The target is an Hpt domain-containing protein from Oligoflexus, possibly just one domain of it: MNAPAFDLNPLLEAVSGDRETMSQVISIFISSTRADVDALRDAIAKNDSKAVKSTAHHLKGSLLEMNAKALVTLALKLEQLGAAQQLAEAYPLWQELDVKLRSLVAVLNETEYRRTA

The starting binder, a 65-residue minibinder, is our first working design: WRRLIRGIAAAPTARGKMDYFNRLLAEVRRDRGLAGEVIRAIAELDRADPENTLLYKQMIQKVAQ

Modelled complex:
């Protein structure tokens, strides 16, 4: 399965090439998006449309910073379903988002910015 | 420090936001009593501007160190 496209160059420019800061940003992305995807699953299971909308909105922001357009599209669809209170259709989108995020995280962990001490 | 928070909020680019933040961080290093208020202020920016949420969260972690 191919990882979704992303682009770290705008973030790297924003931090003036500081690799330690870039590593910290990537670590934050991984943990924050994992938490958001888990919260989305729980919100869908509880039929909590407000939580789906707000959590998908937050996740979309993180994905935009990474320029992960395919995941942005999925997060936007989930946000729209939450806003429309149409959660019956949410779980297949969540499943696709979860799979694609895991693939992205695997690629991010192979970058030079994810070196461990 | 509040001037530098306003600078982070108003800067039109992520690079500009980081430039203001680095100056703010220097003030917090000189006066650790500011850290709590600065973290809360940056958290408000994160809520208002989710398209920069990763940078704001990194800023908060740096202040807390």
């Amino acid at each position: 399965m191919n990882a979704p496209a992303f682009d770290l160059n705008p973030l790297l420019e924003a931090v003036s090439g500081d690799r330690e800061t870039m590593s910290q940003v990537i670590s934050i992305f991984i943990s924050s998006t994992r938490a958001d995807v888990d919260a989305l699953r729980d919100a869908i299971a509880k039929n909590d449309s407000k939580a789906v909308k707000s959590t998908a909105h937050h996740l979309k922001g993180s994905l935009l910073e990474m320029n992960a357009k395919a995941l942005v599209t999925l997060a936007l669809k989930l946000e729209q379903l939450g806003a429309a209170q149409q959660l019956a259709e949410a779980y297949p989108l969540w499943q696709e988002l979860d799979v694609k995020l895991r693939s992205l995280v695997a690629v991010l962990n192979e970058t030079e910015y994810r070196r461990t001490a | 420090w509040r001037r530098l928070i306003r600078g982070i909020a108003a800067a039109p680019t992520a690079r500009g936001k980081m430039d203001y933040f680095n100056r703010l961080l220097a003030e917090v290093r000189r006066d650790r009593g500011l850290a709590g208020e600065v973290i809360r202020a940056i958290a408000e920016l994160d809520r208002a501007d989710p398209e920069n949420t990763l940078l704001y969260k990194q800023m908060i972690q740096k202040v807390a160190q």

The site lies on target helices. It combines nonpolar residues (L11, A14, V15, V25, I28, F29, G61, L64, M66) with polar and charged ones (E13, T21, Q24, S32, H57, H58, S62, E65). All structures and binding effects here are computed predictions, so experiments might show something different.

## Variant 1: Q58

Problem: Binder Q58, in helix 4, rests against target T21, V25 and I28 and hydrogen-bonds to Q24. Put plainly, does Q to A at position 58 help or harm predicted binding?

Solution: Neither, really, so the working design keeps Q58. Alanine only grazes the target. Binder K62 gains a hydrogen bond to target T21, while contacts with target L11, H58 and L64 disappear. The glutamine seems dispensable.

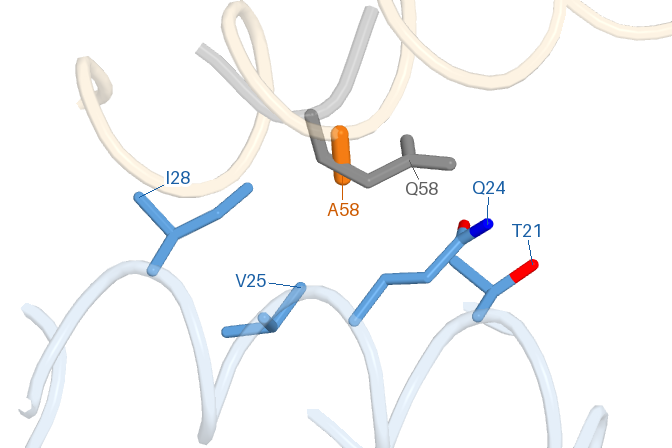
Q to A at position 58, with the old side chain gray, the new one orange, and target T21, Q24, V25 and I28 blue. Dashes in these pictures mark polar contacts in a single prediction; the discussion ignores those that don't recur across predictions.

## Variant 2: A14

Problem: Binder A14, in helix 2, lightly brushes the target's own A14. How does A to Y at position 14 change affinity?

Solution: It is predicted to lower it, and alanine stays. No reliable bound arrangement emerges. An aromatic ring may be too bulky here.

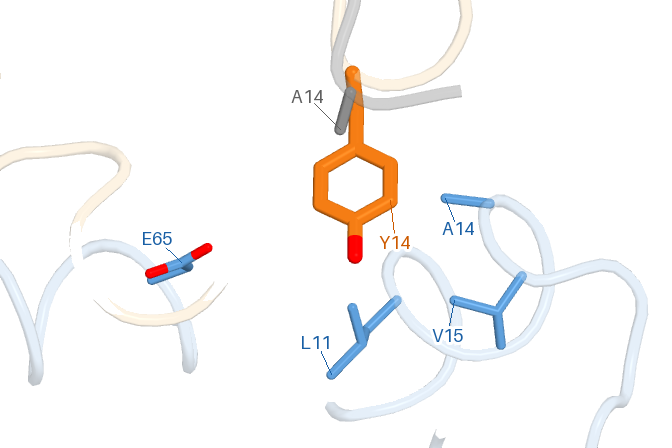
A to Y at position 14, with target L11, A14, V15 and E65.

## Variant 3: A14

Problem: Valine is a smaller step up from that alanine beside target A14. Does A to V at position 14 make the association less stable?

Solution: Yes, the modelled association is less stable, so we keep alanine. The binder's placement is again uncertain. Perhaps even modest bulk is unwelcome, and valine also suits helices less well.

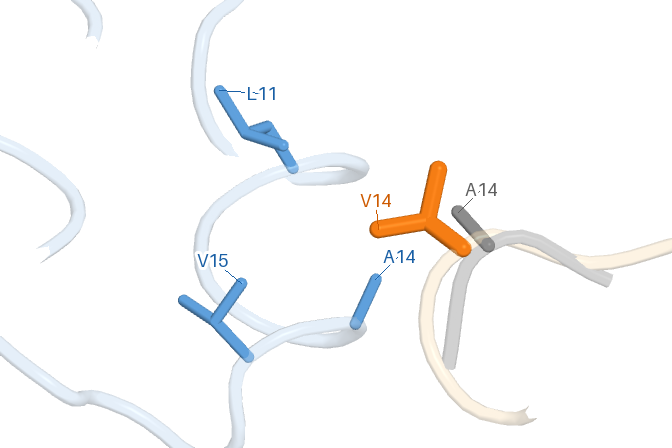
A to V at position 14, with target L11, A14 and V15.

## Variant 4: T53

Problem: Binder T53, in helix 4, sits against target S62 and makes a backbone hydrogen bond to E65. Does T to L at position 53 weaken or strengthen binding?

Solution: It greatly weakens predicted binding, and threonine stays. The binder finds no dependable position. The longer leucine may not fit where compact threonine does.

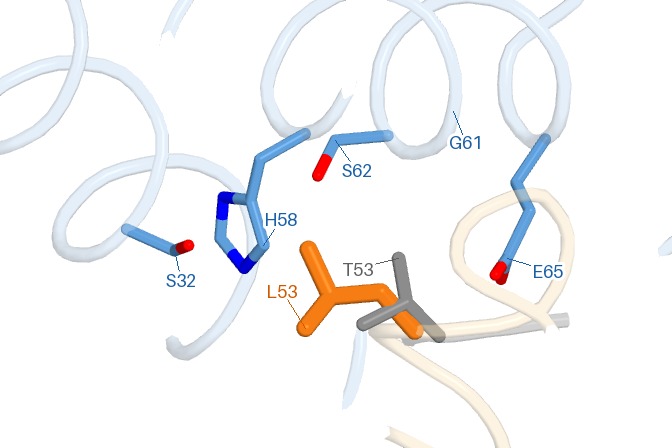
T to L at position 53, with target S32, H58, G61, S62 and E65.

## Variant 5: N52

Problem: Binder N52, in the loop before helix 4, just reaches target E65. Does N to D at position 52 weaken binding?

Solution: Yes, sharply in the prediction, so the mutation is dropped. There is no trustworthy complex to inspect, but repulsion between the new carboxylate and target E65 is plausible.

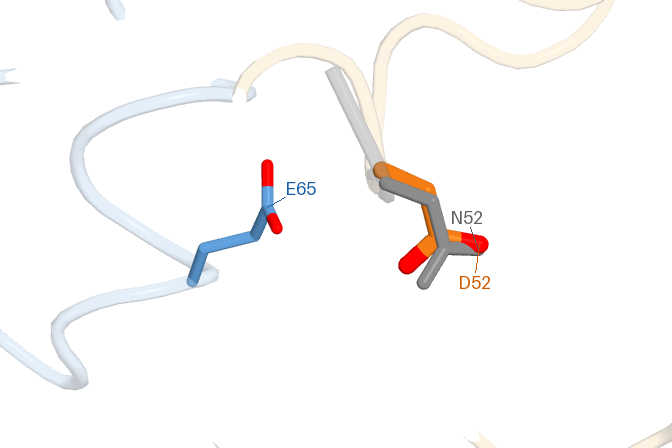
N to D at position 52, overlaid on the earlier design's pose, with target E65.

## Variant 6: R15

Problem: Binder R15, in helix 2, skims target E13, A14 and S16. With R to L at position 15, does the variant bind less well than the working design?

Solution: Yes, it is predicted to bind far less well, and arginine stays. How it would dock is unclear. Leucine may forfeit an attraction to the acidic target E13.

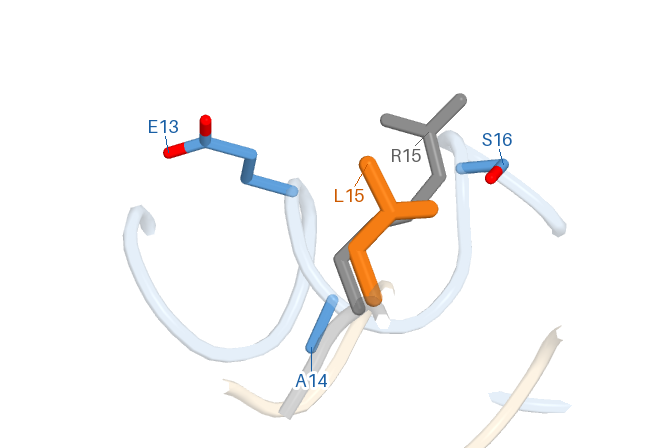
R to L at position 15, overlaid on the earlier design's pose, with target E13, A14 and S16.

## Variant 7: K57

Problem: Binder K57, in helix 4, lies against target I28 and hydrogen-bonds to H58. Does K to L at position 57 help or harm binding?

Solution: It badly harms predicted binding, so we keep lysine. No convincing complex forms. Lysine probably suits this mixed surface by offering both a hydrocarbon stem and a polar tip, which leucine lacks.

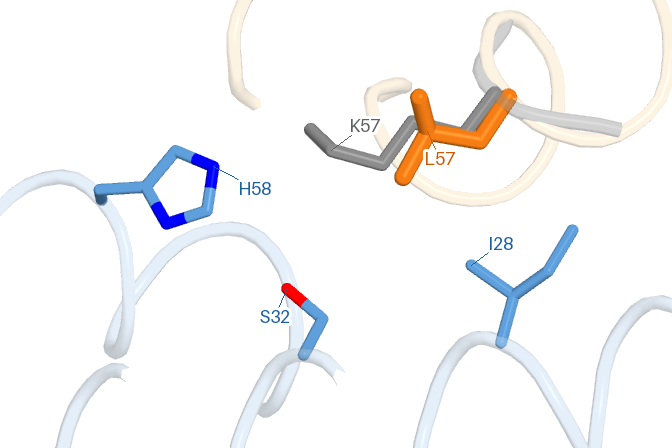
K to L at position 57, overlaid on the earlier design's pose, with target I28, S32 and H58.

## Variant 8: R15

Problem: Return to binder R15 and its faint contacts with target E13, A14 and S16. How does R to F at position 15 change affinity?

Solution: Computed affinity falls steeply, and arginine remains. The bound geometry is unresolved. Two differently shaped hydrophobic residues now fare poorly, suggesting that charge or polarity matters here.

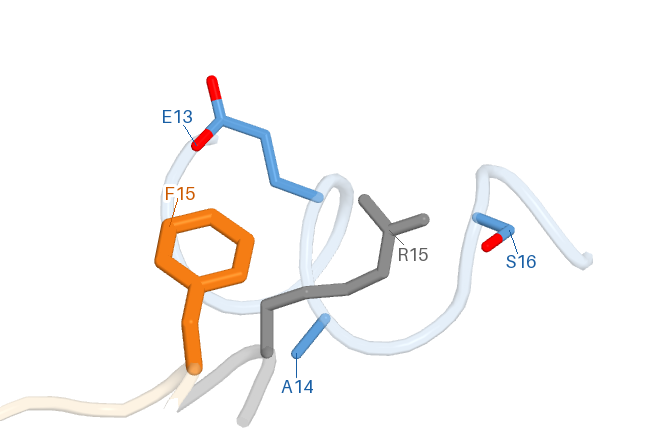
R to F at position 15, with target E13, A14 and S16.

## Variant 9: E37

Problem: Binder E37, in helix 3, makes no lasting contact with the target. Does E to R at position 37 make the association less stable?

Solution: Yes, far less stable as modelled, so glutamate stays. The variant cannot be placed reliably, and the contacts do not explain why. Reversing the charge might disturb the binder itself.

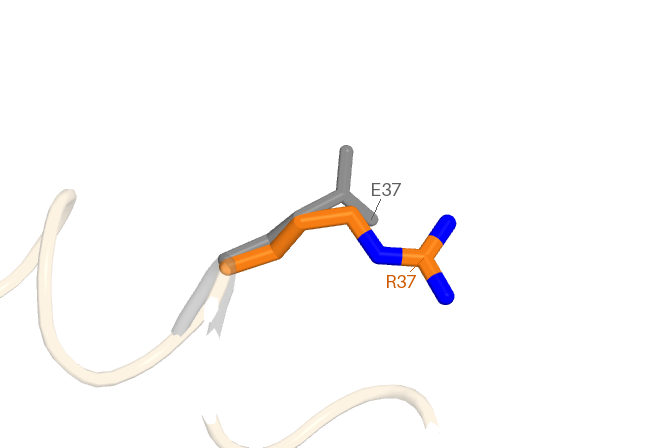
E to R at position 37, overlaid on the earlier design's pose, with no target residue near enough to draw.

## Variant 10: P50

Problem: Binder P50, in the loop before helix 4, grazes target H57, G61, S62 and E65. Does P to S at position 50 weaken or strengthen binding?

Solution: It greatly strengthens predicted binding, and this variant becomes the working design. S50 hydrogen-bonds to target H57. The hydroxyl may help, as may freeing the loop from proline's rigid ring.

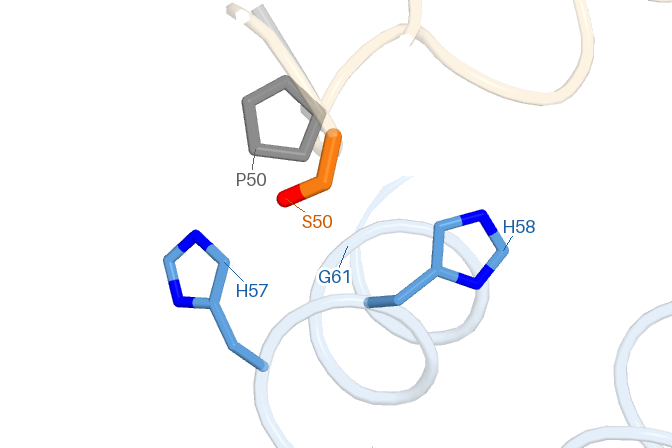
P to S at position 50, with target H57, H58 and G61.

## Variant 11: Q58

Problem: With S50 in place, binder Q58 still meets target T21, V25 and I28 and hydrogen-bonds to Q24. Does Q to S at position 58 weaken binding?

Solution: No, predicted binding strengthens, and S58 is carried forward. Serine only brushes those four residues. Binder K62 now rests on target T21 and hydrogen-bonds to it, while binder L55 leaves target L11. Room for K62 may contribute, though alanine allowed a similar bond without a gain in the starting design.

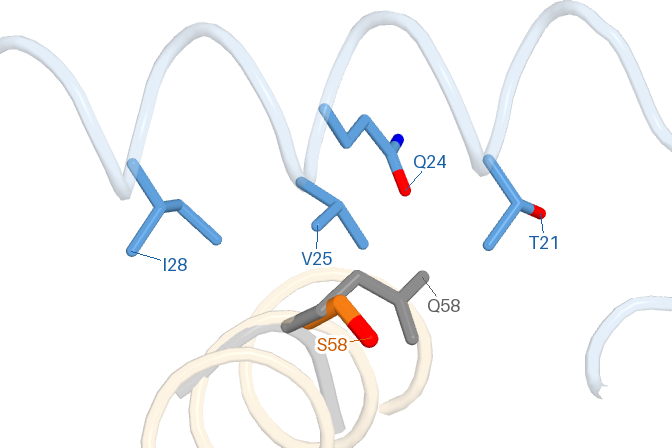
Q to S at position 58, with target T21, Q24, V25 and I28.

## Variant 12: T53

Problem: Binder T53 retains its contact with target S62 and its backbone bond to E65. With T to S at position 53, does the variant bind less well than the working design?

Solution: Yes, far less well by prediction, so threonine stays. The backbone bond survives, but the packing against S62 goes. Since leucine also fares badly, the site probably favors threonine's particular shape, methyl group included.

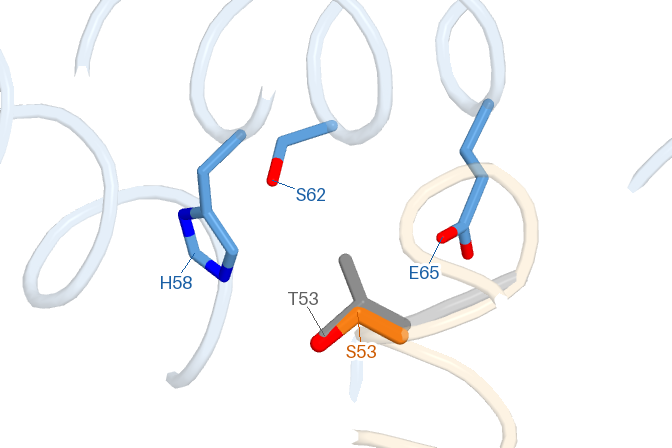
T to S at position 53, with target H58, S62 and E65.

## Variant 13: A14

Problem: Binder A14 still makes only glancing contact with target A14. Does A to I at position 14 help or harm binding?

Solution: It severely harms predicted binding and is set aside. Isoleucine presses against target P10, L11 and A14. Binder L54 trades target V25 for L11, binder S50 loses target H58, and binder K62 gains a salt bridge to target D18. Bulk here may shift the binder off its better contacts, which would also fit the tyrosine and valine results.

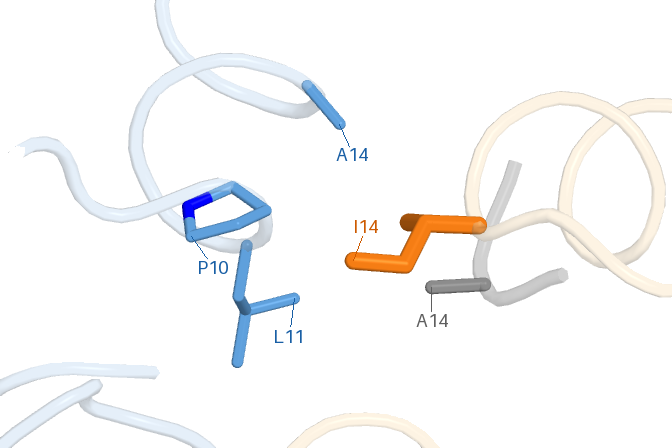
A to I at position 14, with target P10, L11 and A14.

## Variant 14: N52

Problem: The working design now carries S50 and S58, and its N52 still skims target E65. How does N to D at position 52 change affinity in this setting?

Solution: Expected affinity again drops greatly, and asparagine stays. The docking is once more uncertain. The same result in two backgrounds is consistent with repulsion from E65.

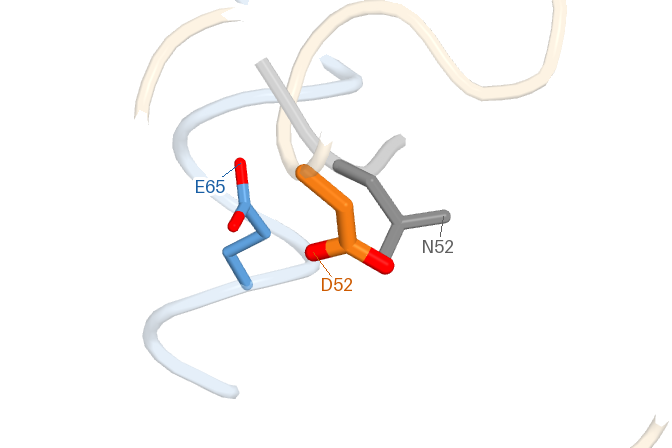
N to D at position 52, superimposed on the earlier design's pose, with target E65.

## Variant 15: S50

Problem: In the working design, binder S50 nestles against target H58. Does the reversal, S to P at position 50, make the association less stable?

Solution: Yes, the computed association is much less stable, so serine stays. Proline only grazes target H57, H58, G61, S62 and E65, although binder L55 regains target L11. Serine wins here without its earlier bond to H57, so its advantage may lie in the loop's fit.

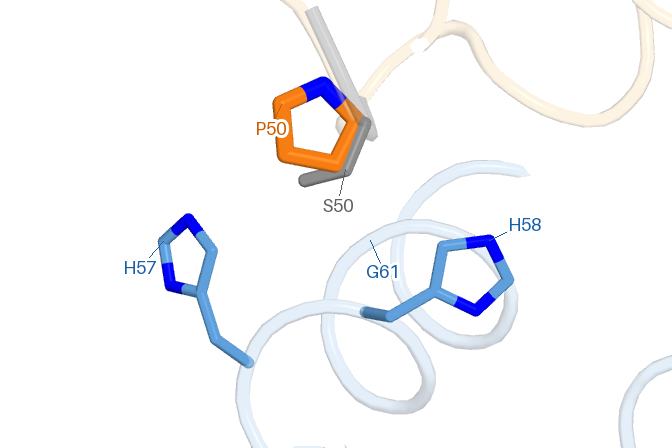
S to P at position 50, with target H57, H58 and G61.

## Variant 16: E51

Problem: Binder E51, in the same loop, leans on target L64. Does E to I at position 51 weaken or strengthen binding?

Solution: It markedly weakens predicted binding, and we keep glutamate. Isoleucine makes only faint contact with target G61, L64 and E65. Although hydrophobic, its branched side chain may reach L64 less easily than glutamate's flexible one.

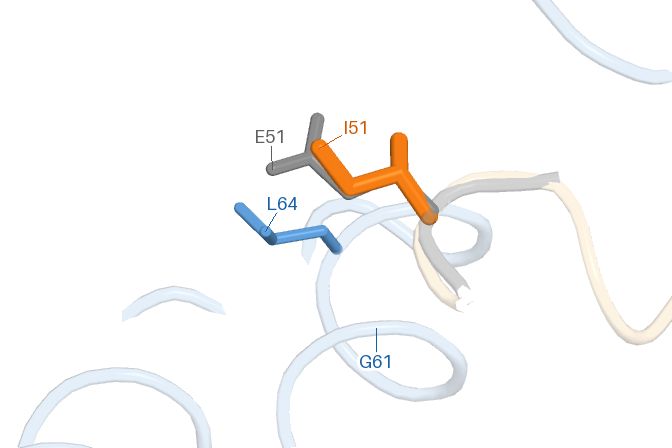
E to I at position 51, with target G61 and L64.

## Variant 17: S58

Problem: Binder S58 hardly reaches target T21, Q24, V25 and I28. Does S to L at position 58 weaken binding?

Solution: No, it strengthens modelled binding, and L58 joins the working design. Leucine settles against target T21, Q24 and V25. It favors helices and probably covers this partly nonpolar patch without glutamine's cost of burying an amide.

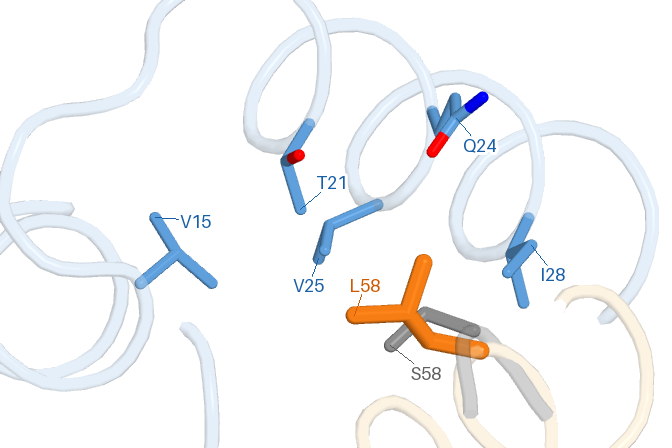
S to L at position 58, with target V15, T21, Q24, V25 and I28.

## Variant 18: V63

Problem: Binder V63, late in helix 4, has no persistent target contact. With V to A at position 63, does the variant bind less well than the working design?

Solution: No, it is predicted to bind about as well, and valine stays. Alanine makes no lasting contact either, which likely explains the indifference.

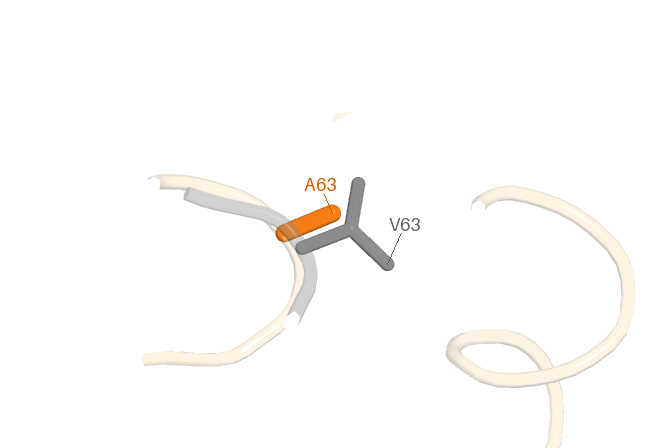
V to A at position 63, with no target residue near enough to draw.

## Variant 19: L55

Problem: Binder L55, in helix 4, contacts target L11 in the working design and makes a backbone hydrogen bond to E65. Does L to S at position 55 help or harm binding?

Solution: It greatly harms predicted binding, so leucine stays. No credible bound position emerges. Serine may remove hydrophobic support both at the interface and within the binder, since variant 11 improves despite losing the L11 contact.

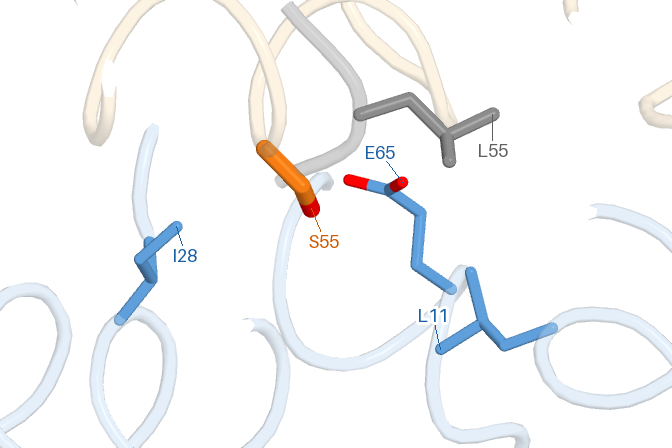
L to S at position 55, overlaid on the earlier design's pose, with target L11, I28 and E65.

## What the predictions favor

The best design overall is variant 17, predicted to bind far better than the start through P to S at position 50 and Q to L at position 58: WRRLIRGIAAAPTARGKMDYFNRLLAEVRRDRGLAGEVIRAIAELDRADSENTLLYKLMIQKVAQ

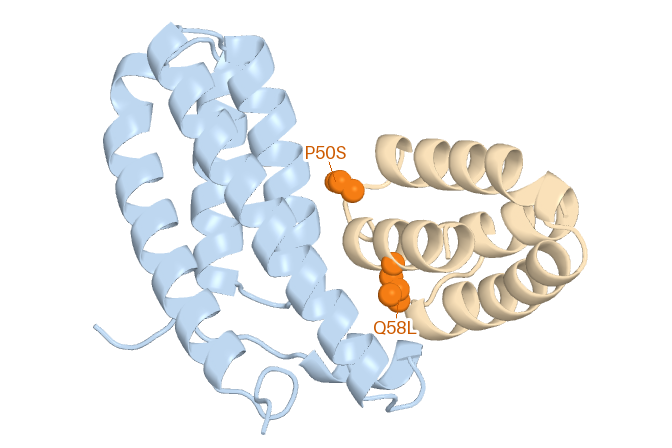
The final complex, with the target pale blue, the binder pale orange, and side chains that differ from the start as orange spheres.

The predictions favor an interface carried by binder helix 4 and the loop before it. At its center, binder L54, never mutated here, lies against target V25, I28, F29, E65 and M66, while the backbone of binder positions 53 to 55 hydrogen-bonds to target E65. Around it they favor compact threonine at 53, hydrophobic leucine at 55 and 58, and lysine at 57. Binder Q61 adds contact with target I28, and binder K62 with target T21 and Q24.

In the loop, they prefer serine to proline at 50, glutamate to isoleucine at 51, and neutral asparagine to aspartate at 52. In helix 2, where binder R15 and M18 rest on target A14, they favor a small residue at 14 and arginine at 15.

They argue against bulk at binder position 14, hydrophobic replacements at 15 or 57, serine at 53 or 55, leucine at 53, a negative charge at 52 beside target E65, and arginine at 37, even though that position lies outside the interface.